The target is a beta-glucosidase from Mesangiospermae.

Target sequence: MTIQLILILNIQEAISDGKGPVNPKGVQYYNNLIDELISNGIQPHVTLHHSDLPQALEDEYGGWVGREIVKDFTAYADVCFKIFGDRVLYWTTMNEPNIFSLGGYDIGILPPQRCSAPFGVNCSRGNSSVEPYIVAHHLLLSHASAARLYKKKYQNIKPLQVRL

Starting antibody Fv, numbered sequentially along each chain: VH: EVQLVESGGGLVQPGGSLRLSCAASGFTSSFYEMHWVRQAPGKGLEWVAAIIIFVLLTYYADSVKGRFTISADTSKNTAYLQMNSLRAEDTAVYYCSREYPGSDEYVWGQGTLVTVSS VL: DIQMTQSPSSLSASVGDRVTITCRASQDISYSLAWYQQKPGKAPKLLIYSGDDLDSGVPSRFSGSRSGTDFTLTISSLQPEDFATYYCQQESGKRRTFGQGTKVEIK

The two are predicted to dock like this:
């Protein structure tokens, strides 16, 4: 049986100008969950990002609109691979990236609900003619960066296959 | 533009304590690891400790585990190495380094000398 | 801990020589190895990360390679500024380890 886990470390607590408390409960919780699944013969599949981005990153550089997300996502992936990679064989970088970029930045029906007329309505900010393409580009760059990182640092330590 | 500056080194008697500081400036990234590396006079490099800031995971070399504590104050952009129960073999230049996980962003300070002698 | 066996401990070379330095890891570390250069009284300087990736601003005469657990730093044509001590560091484990260092001296 395959169970897909979405690991969202609360990186907001260690971010930006050194502010915010760190929440180690997330790491401990997922360590315990992964160990329990494996002890029961269940192979975990871990998704690094499921459309939830810490608000601090949205506030700091616009989240996926900001180019800084590529480096931050890669750092987040590296930490996840380091902590969980000895037990997790299958990784996905992000869930439904095409739907996320269109829904969140073109039409504005998904978080962070960015859009502009005429492509979307009732958004307080965003630019539907530009932002979906910027976000899609940053998603692809982040995926490629994390995949290369995994292949170079983690793939040969365990006989793993990775689709990032 | 980016810089790490160590401080707090000096002469201390065996069994004593000392706290090193590593002040960071010019960095714009929010995710990082801090490392301490030491080098005894005329000897090679020895990794000492690390902290992964946003998850506060800490790791120590066996030679210092239980005696040294790495910590950080992110509001001051400063990492610390609390060194207790110091021994003569802890005499070294102590470097801090800052790494951004998953990248080639490796920055080093210039070191601070710790001398442990009676 | 993962041991890094670095060789040679020292070597003498002339400007223009091709220099190779090796590190062997005690277990598979994939490409998780960095090479550093250190001059007397200075902090280490990163040359190669991830086994074979050249750090920004490092001259192209430096290169890294991997064959299994054996890693090689190559200086294709030694320059006067390359006389220094070189260290490998494994980054695969939670605790990192350095090789013993290789001193490259002028002949």
């Amino acid at each position: 049986m395959t169970i897909q886990l979405i690991l969202i470390l609360n990186i907001q607590e260690a971010i930006s100008d050194g502010k915010g408390p760190v929440n180690p409960k997330g790491v401990q919780y997922y360590n315990n969950l992964i160990d329990e699944l494996i002890s029961n013969g269940i192979q975990p599949h871990v998704t690094l990002h499921h459309s939830d981005l810490p608000q601090a990153l949205e506030d700091e550089y616009g989240g996926w609109v900001g180019r800084e997300i590529v480096k931050d996502f890669t750092a987040y992936a590296d930490v996840c691979f380091k902590i969980f990679g000895d037990r997790v064989l299958y990784w996905t970088t992000m869930n439904e990236p095409n739907i996320f970029s269109l829904g969140g930045y073109d039409i504005g029906i998904l978080p962070p609900q960015r859009c502009s007329a005429p492509f979307g309505v009732n958004c307080s900010r965003g630019n539907s003619s530009v932002e979906p393409y910027i976000v899609a580009h940053h998603l692809l760059l982040s995926h490629a960066s994390a995949a290369r990182l995994y292949k170079k640092k983690y793939q040969n330590i365990k006989p793993l296959q990775v689709r990032l | 533009e980016v810089q790490l500056v160590e401080s707090g080194g000096g002469l201390v008697q065996p069994g004593g304590s000392l706290r090193l500081s590593c002040a960071a400036s010019g960095f714009t990234s929010s995710f990082y690891e801090m490392h301490w590396v030491r080098q005894a006079p005329g000897k090679g490099l020895e990794w000492v400790a690390a902290i992964i800031i946003f998850v506060l995971l800490t790791y120590y070399a066996d030679s210092v585990k239980g005696r040294f504590t790495i910590s950080a104050d992110t509001s001051k952009n400063t990492a610390y190495l609390q060194m207790n129960s110091l021994r003569a073999e802890d005499t070294a230049v102590y470097y801090c380094s800052r790494e951004y996980p998953g990248s080639d962003e490796y920055v080093w300070g210039q070191g601070t000398l710790v001398t442990v002698s009676s | 801990d993962i041991q890094m066996t670095q060789s040679p401990s020292s070597l003498s070379a002339s400007v223009g020589d091709r220099v190779t330095i090796t590190c062997r890891a005690s277990q598979d570390i994939s490409y998780s190895l960095a090479w550093y250069q250190q001059k007397p009284g200075k902090a280490p300087k990163l040359l190669i990360y991830s086994g074979d990736d050249l750090d920004s601003g490092v001259p192209s005469r430096f290169s890294g390679s991997r064959s299994g657990t054996d890693f090689t730093l190559t200086i294709s044509s030694l320059q006067p500024e390359d006389f220094a001590t070189y260290y490998c560091q494994q980054e695969s484990g939670k605790r990192r380890t350095f090789g013993q260092g290789t001193k490259v001296e002028i002949k």

All structures and binding outcomes here are predictions from a modelled interface, not measurements.

## Candidate 1

VH F54T replaces a phenylalanine resting against target I11, A14 and V79, and VL D53E lengthens an aspartate that forms salt bridges with target R148 and K152. With these changes, predicted binding suffers severely. No reliable pose emerges, so contacts cannot show which change is responsible. The starting design remains the current lead.

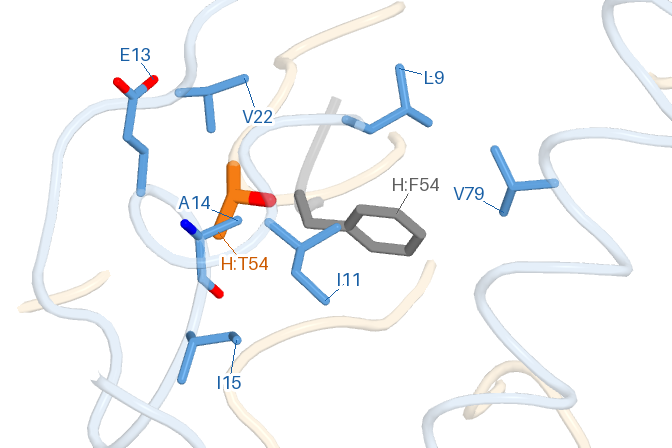
VH F54T is overlaid on the earlier pose, with the old side chain gray, the new one orange and target residues, including I11, A14 and V79, blue. Each close-up shows one of several predicted models, with close polar atoms joined by dashes; the discussion ignores those that don't recur across predictions.

## Candidate 2

VH Y100F removes the hydroxyl from a tyrosine that contacts target K71, D72 and A75 and hydrogen-bonds to D72. VL D52E extends an aspartate paired with target K152. When both enter the binder, predicted affinity falls. VL E52 keeps the salt bridge, while VH F100 retains K71 and A75 but loses D72, making the missing hydrogen bond a plausible cause.

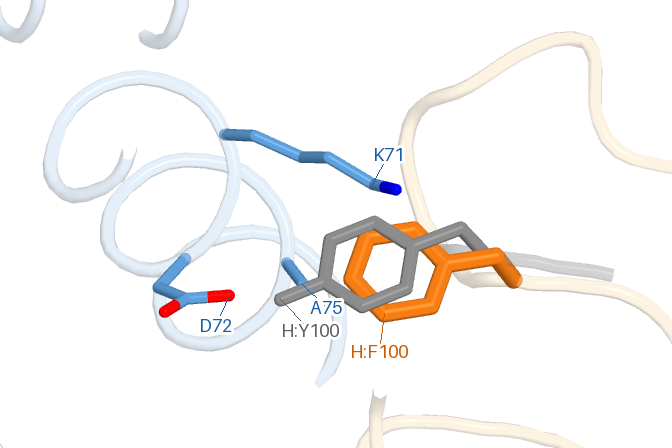
VH Y100F is shown with target K71, D72 and A75.

## Candidate 3

VL S30N replaces a serine that touches target K153, and VL Y31D a tyrosine lying against target K152. Both old residues hydrogen-bond to the K152 backbone. The pair pushes predicted binding essentially nowhere and is not kept. VL N30 bonds to the K153 backbone instead, and VL D31 preserves the backbone-to-backbone bond with K152, which probably depends little on the side chain.

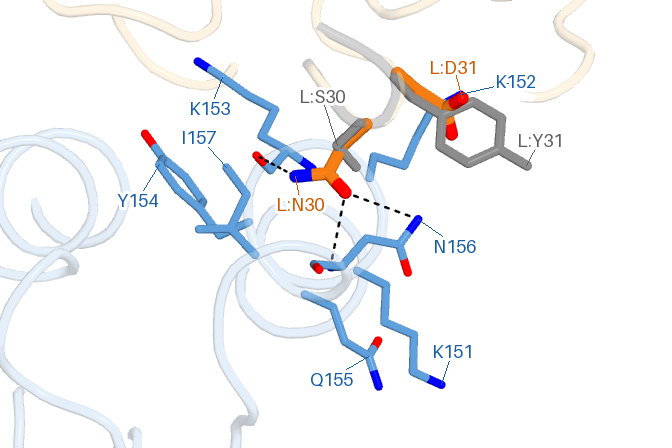
VL S30N and Y31D are shown beside target K151 through I157.

## Candidate 4

VL Y31Q replaces the same tyrosine against target K152, and VL S32A a serine that only grazes target K152 and K153. Introducing both is predicted to raise binding, and this candidate becomes the current lead. VL Q31 keeps the tyrosine's contacts, while VL A32 settles against K153. Its methyl group may suit the lysine's hydrocarbon stem, although neither change is tested alone.

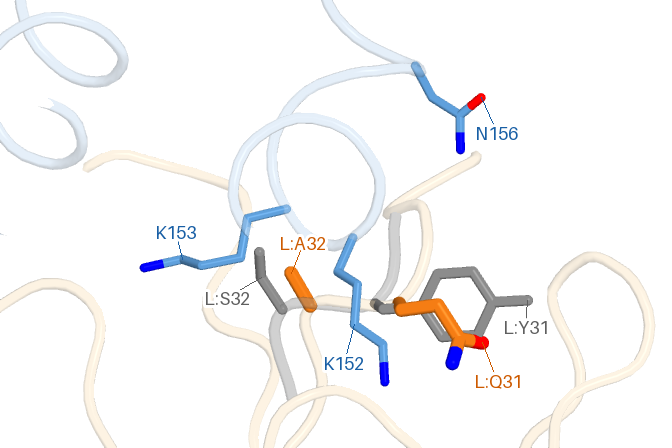
VL Y31Q and S32A are shown with target K152, K153 and N156.

## Candidate 5

VH S30T adds a methyl group to a serine touching target I15, and VL D52Y replaces an acidic partner of target K152. In this case, modelled binding suffers greatly. Neither new residue holds a stable contact, and VL S50 also loses its hold on K152. Removing a negative charge may loosen this basic patch, though the VH change could contribute.

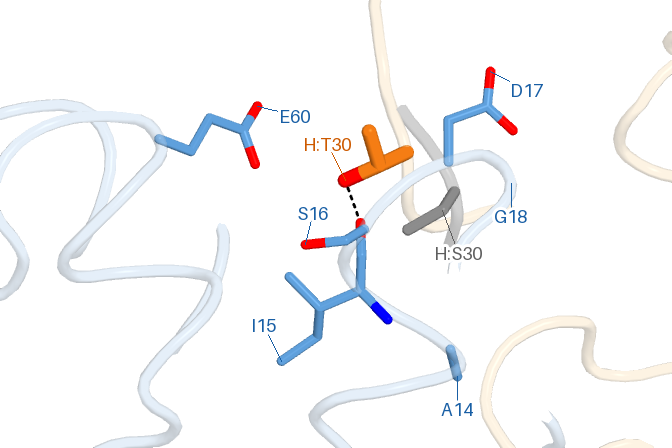
VH S30T is shown with target A14 through G18 and E60.

## Candidate 6

VH F31L removes a ring that lies against target A14, I15, D72 and A75, while VL D53E again lengthens the partner of target R148 and K152. With both in the binder, computed affinity falls. VL E53 keeps both salt bridges, but VH L31 makes no lasting contact, and VH G102 loses its backbone hydrogen bond to target D78. Leucine probably cannot cover the surface that the ring spans.

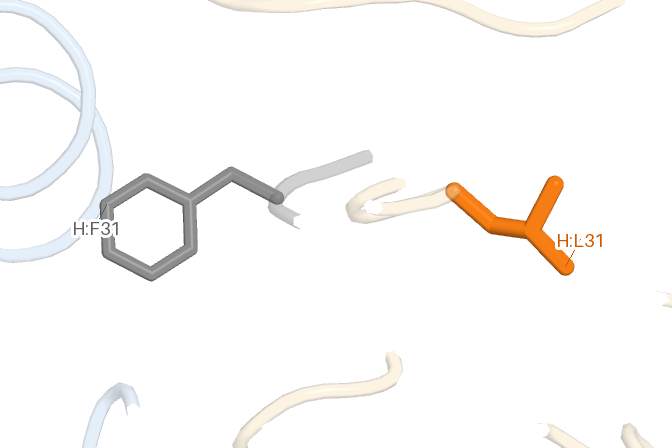
VH F31L is shown with the old binder overlaid on the new pose and no target residue near enough to draw.

## Candidate 7

VH F54L replaces the ring now contacting target A14, V22 and V79, and VL A32Y enlarges the alanine against target K153. Together they push predicted binding sharply downward. The binder cannot be placed with confidence, so crowding by the tyrosine is only a possible explanation.

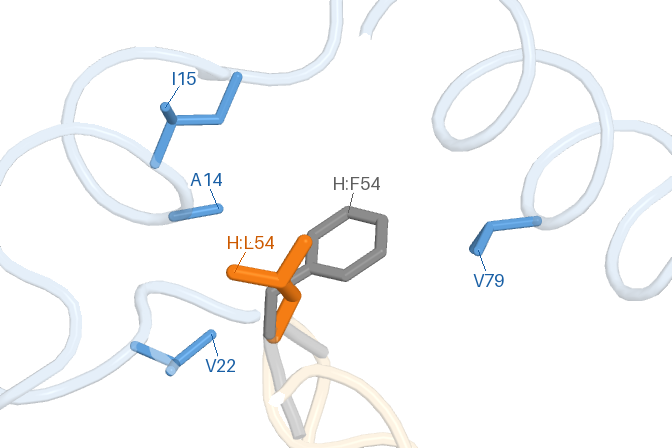
VH F54L is overlaid on the earlier pose beside target A14, V22 and V79.

## Candidate 8

VH S30L replaces the serine against target I15, and VH P101I a proline seated on target A75, D78 and V79. Introducing them is expected to lower binding. VH L30 touches target G20 instead, VH I101 loses V79, and nearby contacts rearrange. Proline's compact, rigid ring may help fit CDR-H3 to this helix, but the two effects cannot be separated.

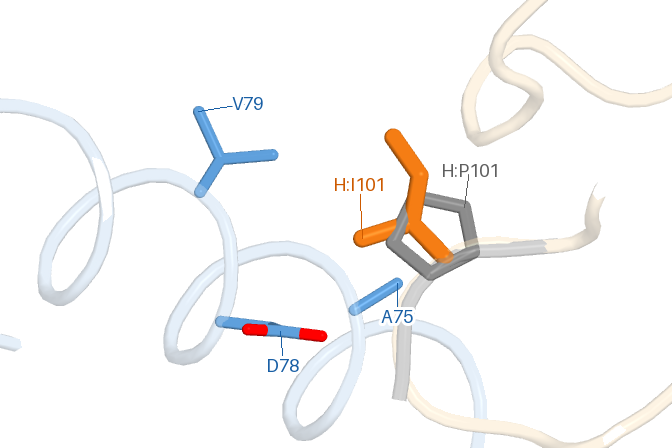
VH P101I is shown with target A75, D78 and V79.

## Candidate 9

VH E33Q neutralizes a glutamate that pairs with target K82 and sits near the like charge of target D78. VL D28N neutralizes an aspartate touching target N156. For this pair, predicted binding suffers heavily, and no dependable pose is found. The K82 salt bridge may be worth more than any relief from repulsion by D78.

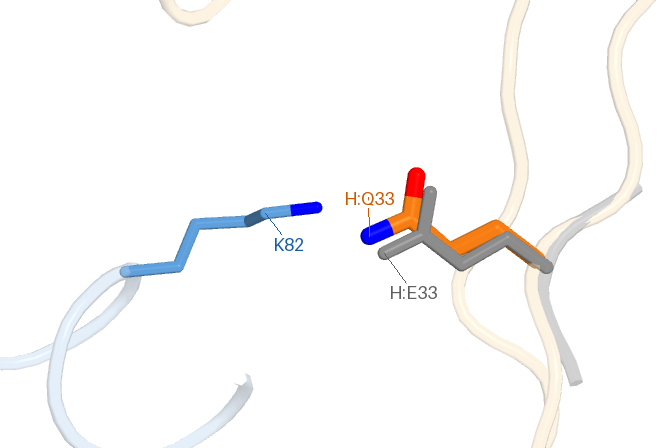
VH E33Q is overlaid on the earlier pose beside target K82.

## Candidate 10

VH P101W replaces the proline on target A75, D78 and V79, and VL D53F the aspartate bridging target R148 and K152. When these aromatic residues go in, predicted affinity falls steeply. The modelled pose is too uncertain to assign contacts. Excess bulk against the helix and lost charge pairing are both plausible causes.

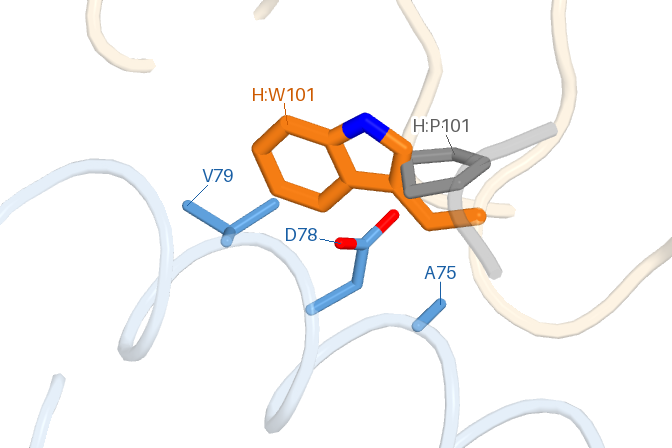
VH P101W is overlaid on the earlier pose beside target A75, D78 and V79.

## Candidate 11

VH F54S removes the ring against target A14, V22 and V79. VH Y100T shortens the residue that touches target K71 and A75 and hydrogen-bonds to target D72. The combination pushes computed binding far downward and leaves no trustworthy pose. Threonine is probably too short to reach D72, while the serine's share is unknown.

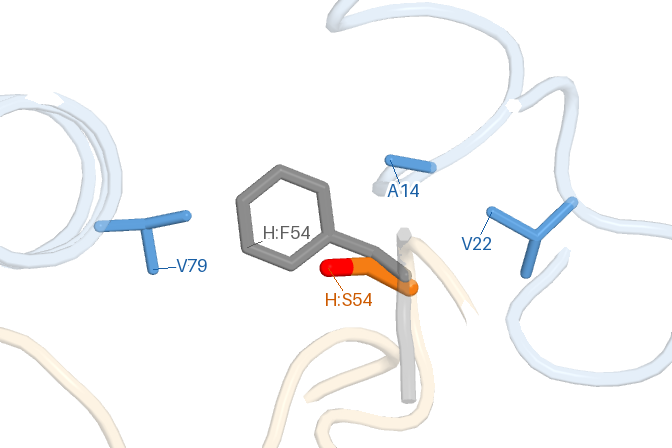
VH F54S is overlaid on the earlier pose beside target A14, V22 and V79.

## Candidate 12

VH I53L alters a residue that only brushes target V22, and VL D53R reverses the charge facing target R148 and K152. Introducing both is predicted to lower binding greatly. No convincing pose results, but repulsion between the arginine and those basic residues is a likely reason.

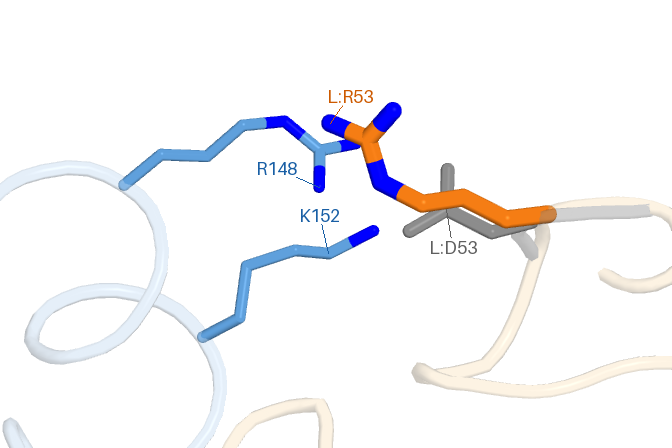
VL D53R is overlaid on the earlier pose beside target R148 and K152.

## Candidate 13

VH F54N puts a small amide in place of the ring on target A14, V22 and V79. VL E91D shortens a glutamate in marginal contact with target K153. With these changes, predicted binding improves, and the candidate becomes the current lead.

VH N54 keeps only V22, but VL D91 lies against K153 and forms a salt bridge with it. VL K94 also gains a salt bridge to target D86, and VL R96 no longer sits near the like charge of target K82. Better charge pairing by CDR-L3 may explain the gain, although neither change is isolated. The ring at VH 54 is evidently dispensable here.

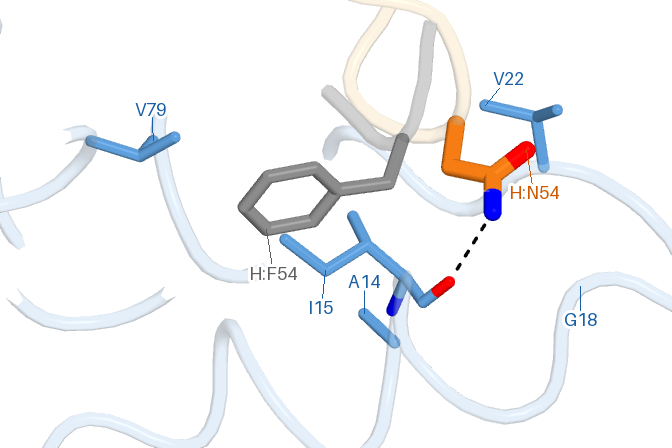
VH F54N is shown with target A14, I15, G18, V22 and V79.

## Candidate 14

VH L57V trims a leucine against target I83. VL S30N replaces a serine that now hydrogen-bonds to the backbone of target K151 and K152 and touches target Q155. When both enter the binder, predicted affinity rises, making this the current lead.

VH V57 still meets I83, while VL N30 rests against K152 and bonds to the Q155 backbone. The longer amide may fit this helix end better. However, S30N brings no net gain alongside Y31D in candidate 3, so the benefit may depend on its neighbours or come from the valine.

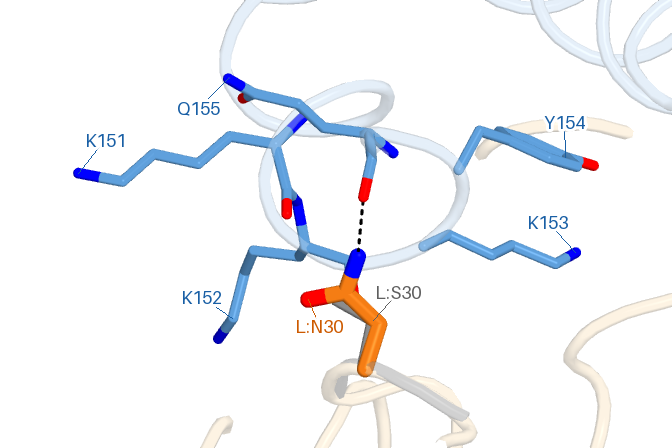
VL S30N is shown with target K151 through Q155.

## Candidate 15

VH N54G removes an asparagine that now touches target A14 and bonds to its backbone. VH Y100R replaces the tyrosine that contacts target K71 and A75 and bonds to target D72. Overall, the pair moves predicted binding neither up nor down appreciably, and the current lead stands.

VH G54 only skims the target. VH R100 forms a salt bridge with D72, but loses A75 and lies against the like-charged K71. The new charge pair may offset these costs.

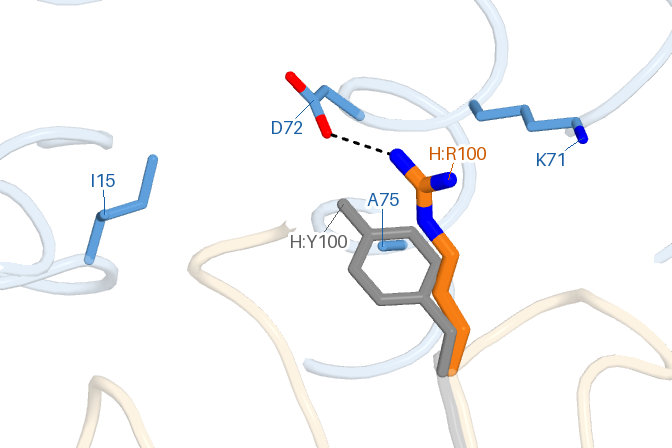
VH Y100R is shown with target I15, K71, D72 and A75.

## Final design and target preferences

The best design is candidate 14, which carries VH F54N and L57V with VL S30N, Y31Q, S32A and E91D. Its predicted binding is far better than that of the starting design, and its interface is modelled with moderate confidence.

Final sequence: VH: EVQLVESGGGLVQPGGSLRLSCAASGFTSSFYEMHWVRQAPGKGLEWVAAIIINVLVTYYADSVKGRFTISADTSKNTAYLQMNSLRAEDTAVYYCSREYPGSDEYVWGQGTLVTVSS VL: DIQMTQSPSSLSASVGDRVTITCRASQDINQALAWYQQKPGKAPKLLIYSGDDLDSGVPSRFSGSRSGTDFTLTISSLQPEDFATYYCQQDSGKRRTFGQGTKVEIK

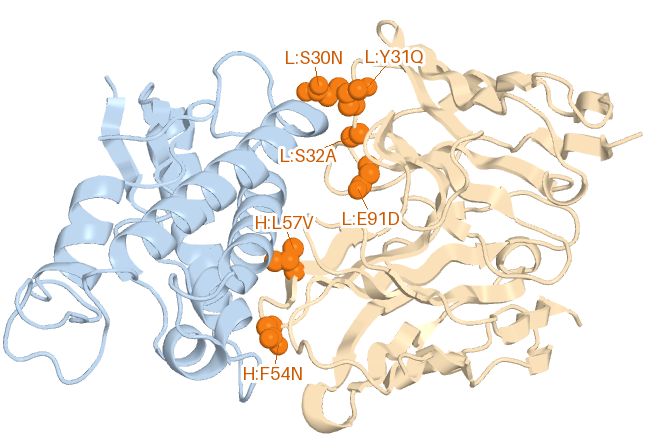
The final complex is shown with the target pale blue, the binder pale orange and side chains that differ from the start as orange spheres.

Because every candidate pairs two changes, preferences at single positions are inferences. On VL, the predictions favor aspartates at 52, 53 and 91 facing the basic patch of target R148, K152 and K153, with VL K94 pairing with target D86. They also favor a small residue at VL 32 and hydrogen bonds to the target backbone from VL 30 and 31, where several side chains serve.

On VH, the predictions favor an aromatic F31 against target A14, I15 and V79, an acidic E33 for target K82, and a compact P101 beside the backbone bond from VH G102 to target D78. VH 100 appears to need a long polar side chain that reaches target D72, as tyrosine and arginine do. Modest hydrophobic residues at VH 52, 55 and 57 cover target V79, V27 and I83. VH 54 accepts asparagine or glycine, whereas threonine, leucine and serine occur only in candidates predicted to be much weaker, possibly because of their partner changes.

The predictions disfavor neutralizing or reversing the salt-bridging acids, placing bulky residues at VH 101 or VL 32, removing the ring at VH 31, and giving up the polar contact with target D72.